# Fitting an antibody to cytochrome c, mutation by mutation

A glycine in a short loop, with no side chain to cover its backbone, is the most distinctive residue of this site on an alphaproteobacterial cytochrome c. Around it, helices offer a mix of charged and hydrophobic side chains.

Target sequence: MHAHGAGDQTVGIDPADVVIPPLEGAQAYGARVFAAKCVACHGELLTGVEGAGPPLLHDFYVPGHHSDGAIEAAVRRGAQAHHWPFGDMPAVKGLTGADIAAVIGYIRSVQQANGIR

Starting antibody Fv: VH: DVQLQESGPSLVKPSQTLSLTCSVTGDSITSDLWSWIRKFPGNRLEYMGYVNFFGEINYNPSLKSRISITRDTSKNQYYLDLNSVTTEDTATYYCANLPDFYWGQGTLVTVSA VL: DIVLTQSPATLSVTPGNSVSLSCRASQSISRYLHWYQQKSHESPRLLIKFASTLESGIPSRFSGSGSGTDFTLSINSVETEDFGMYFCQQDYDRTLTFGGGTKLEIK

Here is the predicted structure of the unmutated complex.
């Protein structure tokens, strides 16, 4: 039983409805790395940027569809555009393994706070 | 492509400060992470510290009391100062971008009277 | 600090033989372990990143394995250009560390 439409895949959470959870330690650091390296394409609230990059607060990016390893690979090698009209994601430069782990933890904490599981 | 070039004195006297410059071309130092590494005569590598894209610093704890890393974004350079050197600080010094694995060619610094 | 212990310190080998080099971490570092080769008068050259991913342009006779605390670099059928120093390096922690190195030399 399928309820999918093509338009459903491009709609994320309204930025006005986004909840950013309390952040400490590695998650707070991950938020800073995200702001420095990811925001230009994915937005400050992970809701995407028109013409630049998709929302990360979207059911497409739940752990069952995109594992932490898949996100890590996308950061290291880039990703090909398969589901979005934004073109390929370029590899993100200047991140150590510790930085990547922190960013993933941040993304997942925000997803969880907004019902993306 | 990214290139890193070390410059500075090849001879430093004990108790002085060892000062090196790394000049970066092909990338902005504000978008990446920049390290200092040294290799001792016995072929041991030692991580010394980095400055990241935020301008934040991490130092090897064994050097923390003597080391300073800074950068000048207008010159696209970053710097190493190592205070109070001894002959044990004789080594080849590298600047490096470890996340993308670019290395300078290295510069030998000898500490002797 | 996370200590990386490499063994053996020196390995003498006749070209054509296969070897394995060990790196043991003092705590789990997952797969955030990278292998370098350094020949005389050259800068370090990345061979393997993230424990097992072969860097582009590195011969397939090099391979890496392990996770957690125990890591291995394998060289199948050593060639004369393979002699030199080998280092492991971790970036699991913000304070990066290198292993003490293994010297691979011709016998």
């Amino acid at each position: 039983m399928h309820a999918h439409g093509a338009g459903d895949q491009t709609v994320g959470i309204d930025p006005a409805d986004v909840v950013i959870p309390p952040l400490e330690g590695a998650q707070a650091y991950g938020a800073r790395v995200f702001a420095a390296k990811c925001v230009a394409c994915h937005g400050e609230l992970l809701t995407g940027v028109e013409g630049a990059g998709p929302p990360l607060l979207h059911d497409f990016y739940v752990p069952g569809h995109h594992s932490d390893g898949a996100i890590e690979a996308a950061v290291r090698r880039g990703a090909q555009a398969h589901h979005w009209p934004f073109g390929d994601m370029p590899a993100v430069k200047g991140l150590t393994g510790a930085d990547i782990a922190a960013v993933i933890g941040y993304i997942r904490s925000v997803q969880q706070a907004n019902g993306i599981r | 492509d990214v290139q890193l070039q070390e410059s500075g004195p090849s001879l430093v006297k004990p108790s002085q400060t060892l000062s090196l410059t790394c000049s970066v071309t092909g990338d902005s130092i504000t978008s990446d992470l920049w390290s200092w590494i040294r290799k001792f005569p016995g072929n041991r590598l030692e991580y010394m510290g980095y400055v990241n894209f935020f301008g934040e610093i991490n130092y090897n704890p064994s050097l923390k009391s003597r080391i300073s890393i800074t950068r000048d974004t207008s010159k696209n350079q970053y710097y190493l100062d190592l205070n109070s050197v001894t002959t044990e600080d004789t080594a080849t010094y590298y600047c490096a971008n470890l996340p993308d694995f670019y290395w300078g060619q290295g510069t030998l610094v000898t500490v002797s009277a | 600090d996370i200590v990386l212990t490499q063994s053996p310190a020196t390995l003498s080998v006749t070209p054509g033989n296969s070897v394995s080099l060990s790196c043991r971490a003092s705590q789990s570092i997952s797969r955030y372990l990278h292998w370098y080769q350094q020949k005389s008068h050259e800068s370090p050259r990345l061979l393997i990143k993230f424990a097992s991913t072969l860097e582009s342009g590195i011969p397939s006779r090099f391979s890496g394995s392990g996770s957690g605390t125990d890591f291995t670099l394998s060289i199948n059928s050593v060639e004369t250009e393979d002699f030199g120093m080998y280092f492991c390096q971790q970036d699991y922690d913000r304070t990066l560390t290198f292993g003490g190195g293994t010297k691979l030399e011709i016998k």

Every structure and effect on binding here is a prediction, presumably sensible but never measured. Numbering runs sequentially along each chain. Antibody residues are marked VH or VL, and all others belong to the target.

At the start, VH Phe53 and VH Phe54 rest against the target helix around Ala36, VH Pro99 meets loop residues Gly94 and Leu95, and VL Tyr32 lies against Gly97. Each round mutates the best design so far, the current lead.

## Round 1: aspartate at VH 56, phenylalanine at VL 93

With aspartate in place of VH Glu56 and phenylalanine in place of VL Asp93, the design ranks higher and becomes the current lead. The shorter acid keeps the salt bridge to target Arg32, while VL 93 trades a glancing contact with Ala98 for one with Thr96. Neighbouring VL Tyr92 settles against Gly97 and Ala98, which may help, though neither mutation can take sole credit.

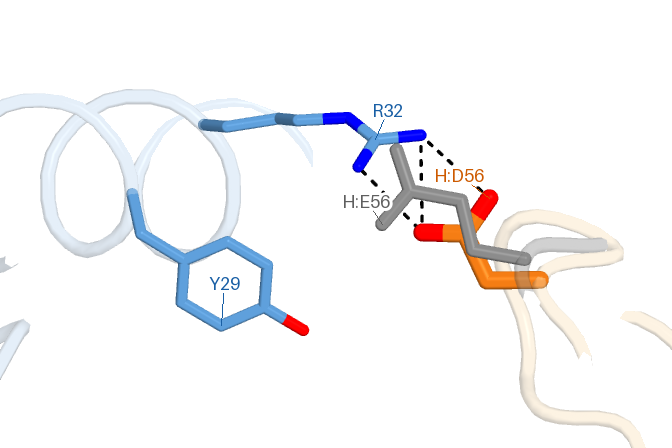
Aspartate (orange) in place of VH Glu56 (gray), with target Tyr29 and Arg32 in blue. Only one of the repeated predictions is pictured each time, with dashes for its possible hydrogen bonds; some don't hold up in repeat predictions, and the text doesn't count them.

## Round 2: aspartates at VL 32 and VL 50

Aspartates in place of VL Tyr32 and VL Phe50 are predicted to be neutral, and the lead stands. They form salt bridges with target Arg76 and Arg77, respectively. However, the aromatic packing disappears, and the tyrosine's hydrogen bond to Glu72 gives way to two negative charges close together. Gains and losses plausibly cancel.

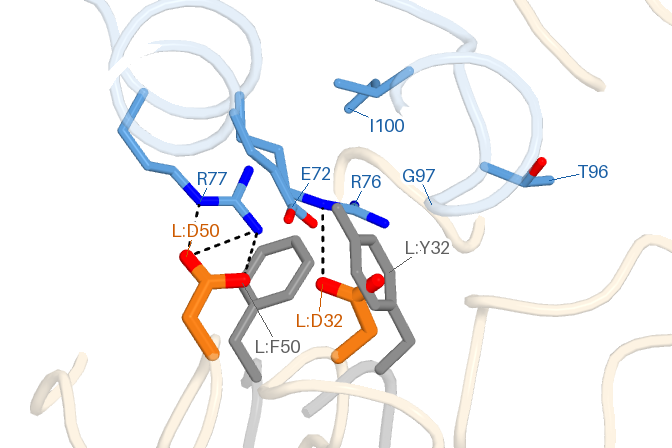
Aspartates in place of VL Tyr32 and VL Phe50, with target Glu72, Arg76 and Arg77.

## Round 3: tyrosine at VH 33, valine at VH 53

Tyrosine in place of VH Leu33 and valine in place of VH Phe53 rank far lower and are dropped. In the lead, both positions touch target Gly94, and the phenylalanine also covers Ala36, Lys37 and Leu95. Valine may be too short to span helix and loop, but the mutant complex is too uncertain to confirm this.

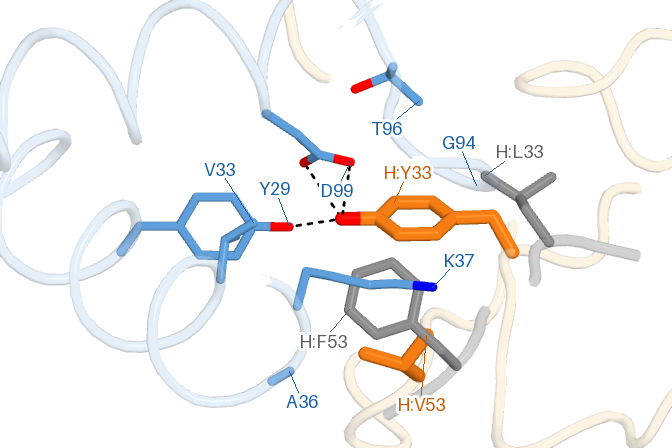
Tyrosine in place of VH Leu33 and valine in place of VH Phe53, with target Ala36, Lys37 and Gly94.

## Round 4: glutamate at VH 32, alanine at VL 96

With glutamate in place of VH Asp32 and alanine in place of VL Leu96, the modelled interface deteriorates, so the lead stays. Glutamate keeps the contacts with target Lys93 and Gly94 and adds a salt bridge to Lys37. Alanine gives up a faint contact with Thr96, and VH Leu33 leaves Gly94. Lost loop packing may outweigh the new charge pair.

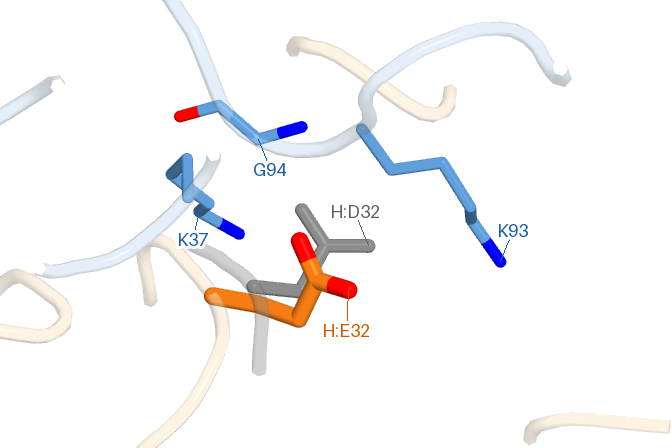
Glutamate in place of VH Asp32, with target Lys37, Lys93 and Gly94.

## Round 5: phenylalanine at VL 96

Phenylalanine in place of VL Leu96 ranks about level and is not kept. The ring rests against target Thr96, which leucine only grazes, but the closer contact brings no evident benefit.

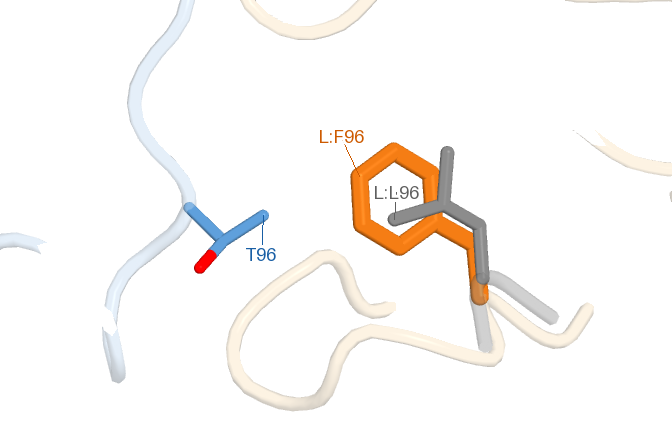
Phenylalanine in place of VL Leu96, with target Thr96.

## Round 6: alanine at VH 32, tryptophan at VL 32

Alanine in place of VH Asp32 and tryptophan in place of VL Tyr32 give much lower predicted affinity and are discarded. Tryptophan preserves the hydrogen bond to target Glu72 and also reaches Thr96 and Ile100. Alanine loses the hydrogen bond to Gly94's backbone and the packing against Lys93, while VL Tyr92 stops packing against Ala98. Either the missing aspartate or the bulkier ring could be responsible.

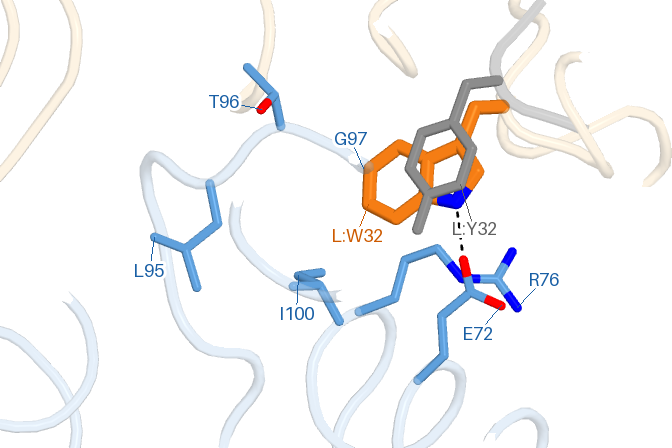
Tryptophan in place of VL Tyr32, with target Glu72, Arg76, Thr96 and Ile100.

## Round 7: isoleucine at VH 33, tyrosine at VH 54

Isoleucine in place of VH Leu33 and tyrosine in place of VH Phe54 are predicted to be strongly deleterious, leaving the lead unchanged. The original leucine meets target Gly94, and the phenylalanine covers Arg32, Val33 and Ala36. The mutant cannot be placed reliably, so contacts do not explain why such conservative changes cost so much.

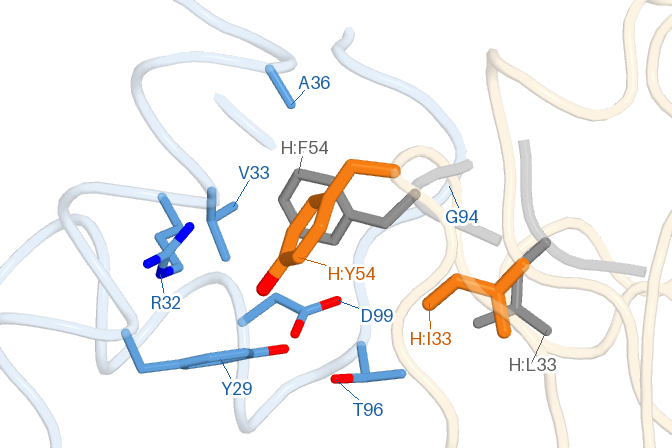
Tyrosine in place of VH Phe54 and isoleucine in place of VH Leu33, with target Arg32, Val33, Ala36 and Gly94.

## Round 8: isoleucine at VL 32, asparagine at VL 91

With isoleucine in place of VL Tyr32 and asparagine in place of VL Asp91, the design ranks far lower and is set aside. In the lead, the tyrosine hydrogen-bonds to target Glu72, and the aspartate's backbone pairs with that of Gly97. No trustworthy arrangement emerges for the mutant. Losing the ring and its hydroxyl is one possible cause.

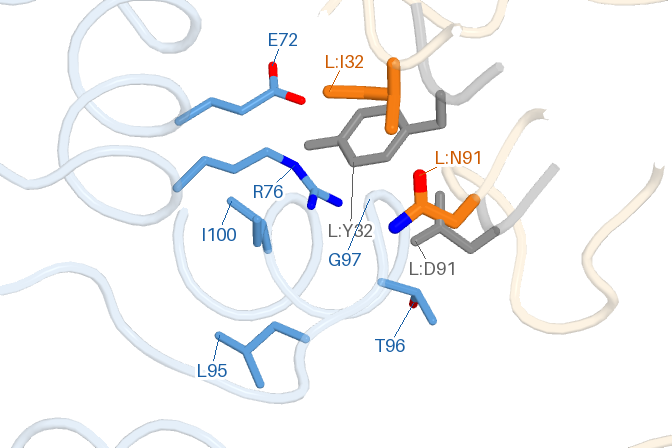
Isoleucine in place of VL Tyr32 and asparagine in place of VL Asp91, with target Glu72, Arg76 and Gly97.

## Round 9: isoleucine at VH 99, alanine at VL 92

Given isoleucine in place of VH Pro99 and alanine in place of VL Tyr92, the modelled interface improves, and this becomes the current lead. Proline only brushes target Leu95, whereas isoleucine lies along Gly94, Leu95 and Thr96. Alanine sheds the tyrosine's packing but retains the backbone hydrogen bond to Ala98.

Elsewhere, VH Asn52 gains a hydrogen bond to target Tyr29, while VH Asp32 and VH Asp100 stop packing against Lys93. Fuller hydrophobic coverage of the loop is a likely contributor.

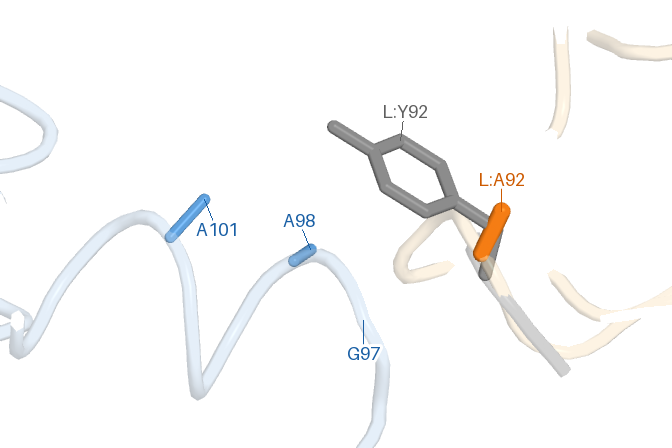
Alanine in place of VL Tyr92, with target Gly97, Ala98 and Ala101.

## Round 10: aspartate at VH 54, phenylalanine at VL 32

Aspartate in place of VH Phe54 and phenylalanine in place of VL Tyr32 lower the predicted affinity and are not adopted. Aspartate exchanges broad packing across the target helix for a salt bridge to Arg32, and VH Asn52 loses its bond to Tyr29. The VL ring keeps its packing but, without a hydroxyl, cannot hydrogen-bond to Glu72. Any of these losses could matter.

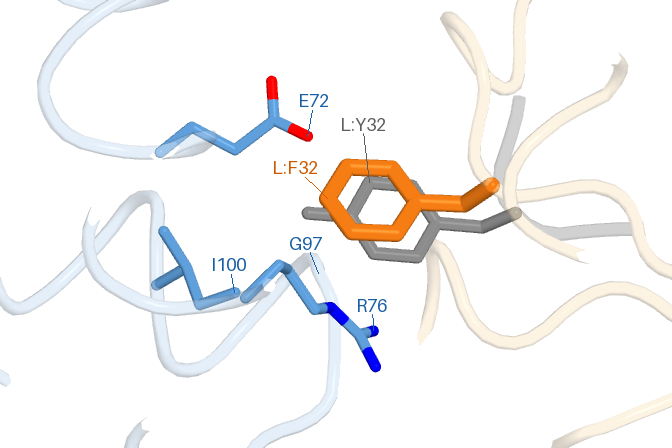
Phenylalanine in place of VL Tyr32, with target Glu72, Arg76, Gly97 and Ile100.

## Round 11: phenylalanine at VH 56

Phenylalanine in place of VH Asp56 is predicted to be neutral, so aspartate stays. In this lead it hydrogen-bonds to target Tyr29, and phenylalanine leans against that same residue. The two interactions appear roughly interchangeable.

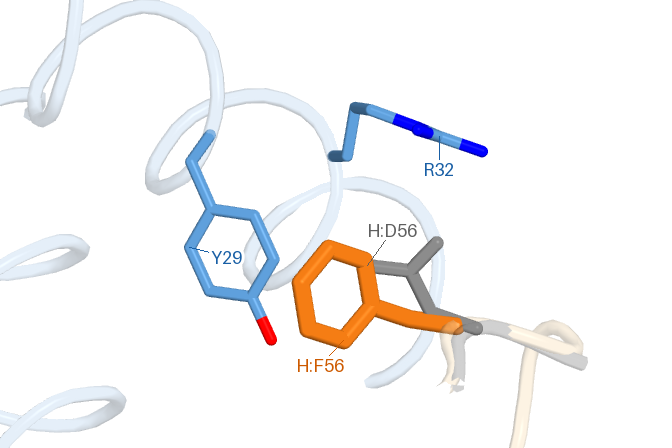
Phenylalanine in place of VH Asp56, with target Tyr29 and Arg32.

## Round 12: alanine at VH 32, tyrosine at VH 54

Alanine in place of VH Asp32 and tyrosine in place of VH Phe54 rank far lower and are dropped. The lead's aspartate only skims target Lys93 and Gly94, while its phenylalanine covers Tyr29, Arg32, Val33 and Ala36. The mutant's placement is too doubtful to interpret. Each mutation has now featured in two large declines, but never alone.

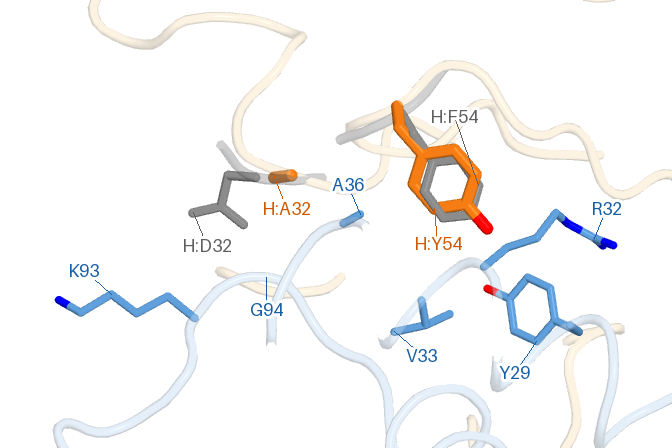
Tyrosine in place of VH Phe54 and alanine in place of VH Asp32, with target Tyr29, Val33, Lys93 and Gly94.

## Round 13: serine at VL 91

Serine in place of VL Asp91 is predicted to be beneficial and joins the current lead. The backbone hydrogen bond to target Gly97 persists. VH Asp56 gains packing against Tyr29 and VH Asp100 against Lys93, while VL Tyr32 loses its packing against Glu72. The benefit looks indirect: perhaps a small, uncharged side chain is easier to accommodate beside the interface.

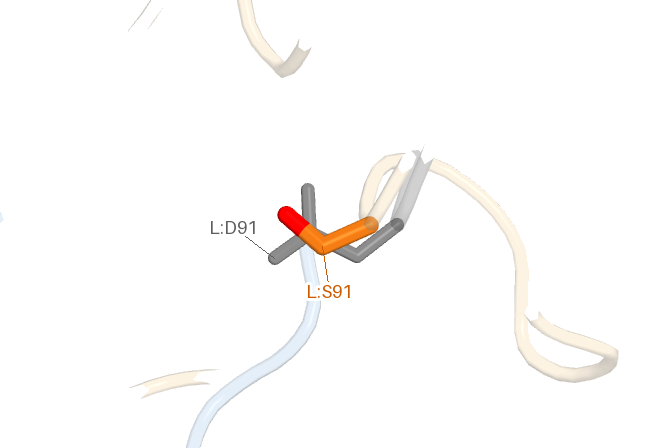
Serine in place of VL Asp91, with no target residue near enough to draw.

## Round 14: histidine at VH 31, proline at VH 99

With histidine in place of VH Ser31 and proline in place of VH Ile99, the modelled interface deteriorates, and the lead holds. Histidine keeps the backbone hydrogen bond to target Lys37. Proline touches Gly94 but gives up Leu95 and Thr96, consistent with isoleucine helping there. VH Phe53 and VH Asp56 also lose some packing, and a new salt bridge from VL Arg94 to target Asp99 apparently cannot compensate.

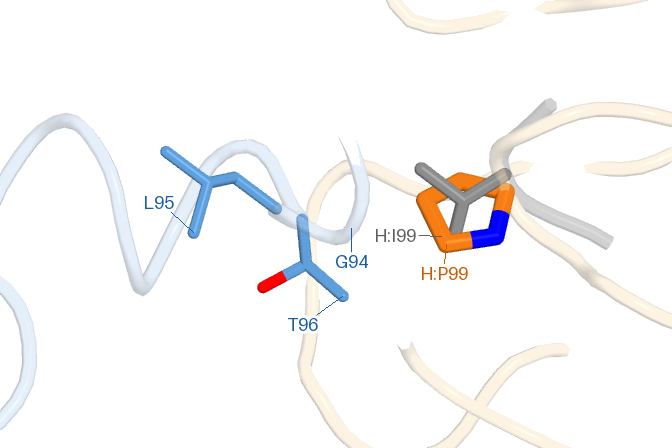
Proline in place of VH Ile99, with target Gly94, Leu95 and Thr96.

## Round 15: asparagine at VH 27

Asparagine in place of VH Asp27 leaves predicted affinity about the same and is not carried forward. The salt bridge to target Lys93 vanishes, along with VH Asp56's packing against Tyr29, suggesting that neither contributes much.

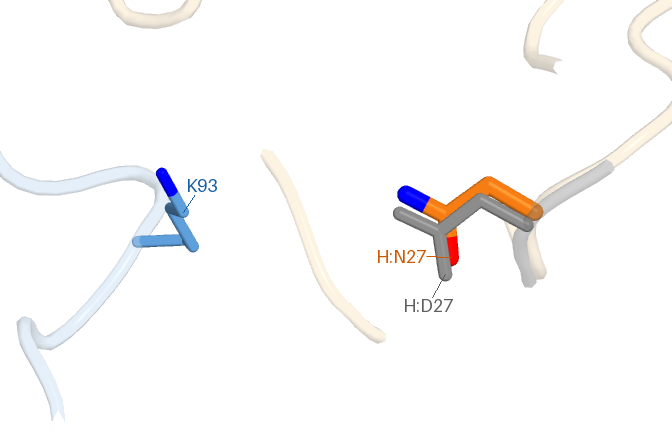
Asparagine in place of VH Asp27, with target Lys93.

## The final design

The lead from round 13 is the overall best, ranking far higher than the start with a confidently predicted interface. Its new residues are VH Asp56, VH Ile99, VL Ser91, VL Ala92 and VL Phe93.

Final sequence: VH: DVQLQESGPSLVKPSQTLSLTCSVTGDSITSDLWSWIRKFPGNRLEYMGYVNFFGDINYNPSLKSRISITRDTSKNQYYLDLNSVTTEDTATYYCANLIDFYWGQGTLVTVSA VL: DIVLTQSPATLSVTPGNSVSLSCRASQSISRYLHWYQQKSHESPRLLIKFASTLESGIPSRFSGSGSGTDFTLSINSVETEDFGMYFCQQSAFRTLTFGGGTKLEIK

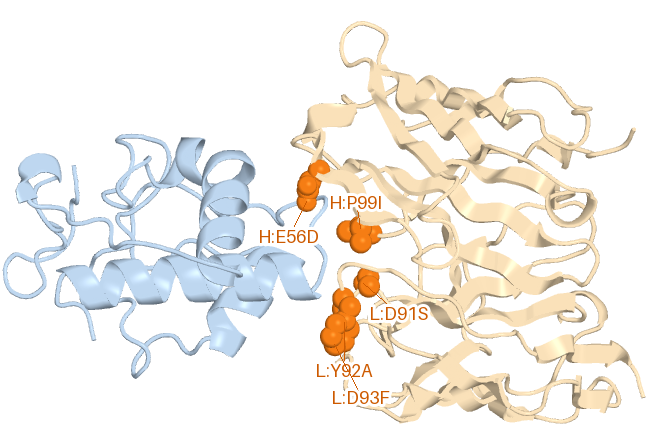
The final complex, with the target pale blue, the antibody pale orange and side chains that differ from the start as orange spheres.

## What this target wants

The predictions favor hydrophobic coverage of the target loop from Gly94 to Thr96 and the helix around Val33. VH Ile99 and VH Leu33 cover the loop, VH Phe54 covers the helix, and VH Phe53 bridges them. VH Asp32 and VH Asp100 hydrogen-bond to Gly94's backbone. VL Tyr32 supplies a ring for target Arg76, Gly97 and Ile100, and a hydroxyl for Glu72.

Small side chains suffice at VL 91 and VL 92, whose backbones pair with target Gly97 and Ala98. VH 56 accepts an acid or an aromatic ring, and VH 27 need not be charged.

The predictions give no reason to trade packing for salt bridges. They also argue against proline at VH 99 and against disturbing VH Asp32, VH Leu33, VH Phe53, VH Phe54 or VL Tyr32, though these warnings rest on paired mutations whose separate effects remain uncertain.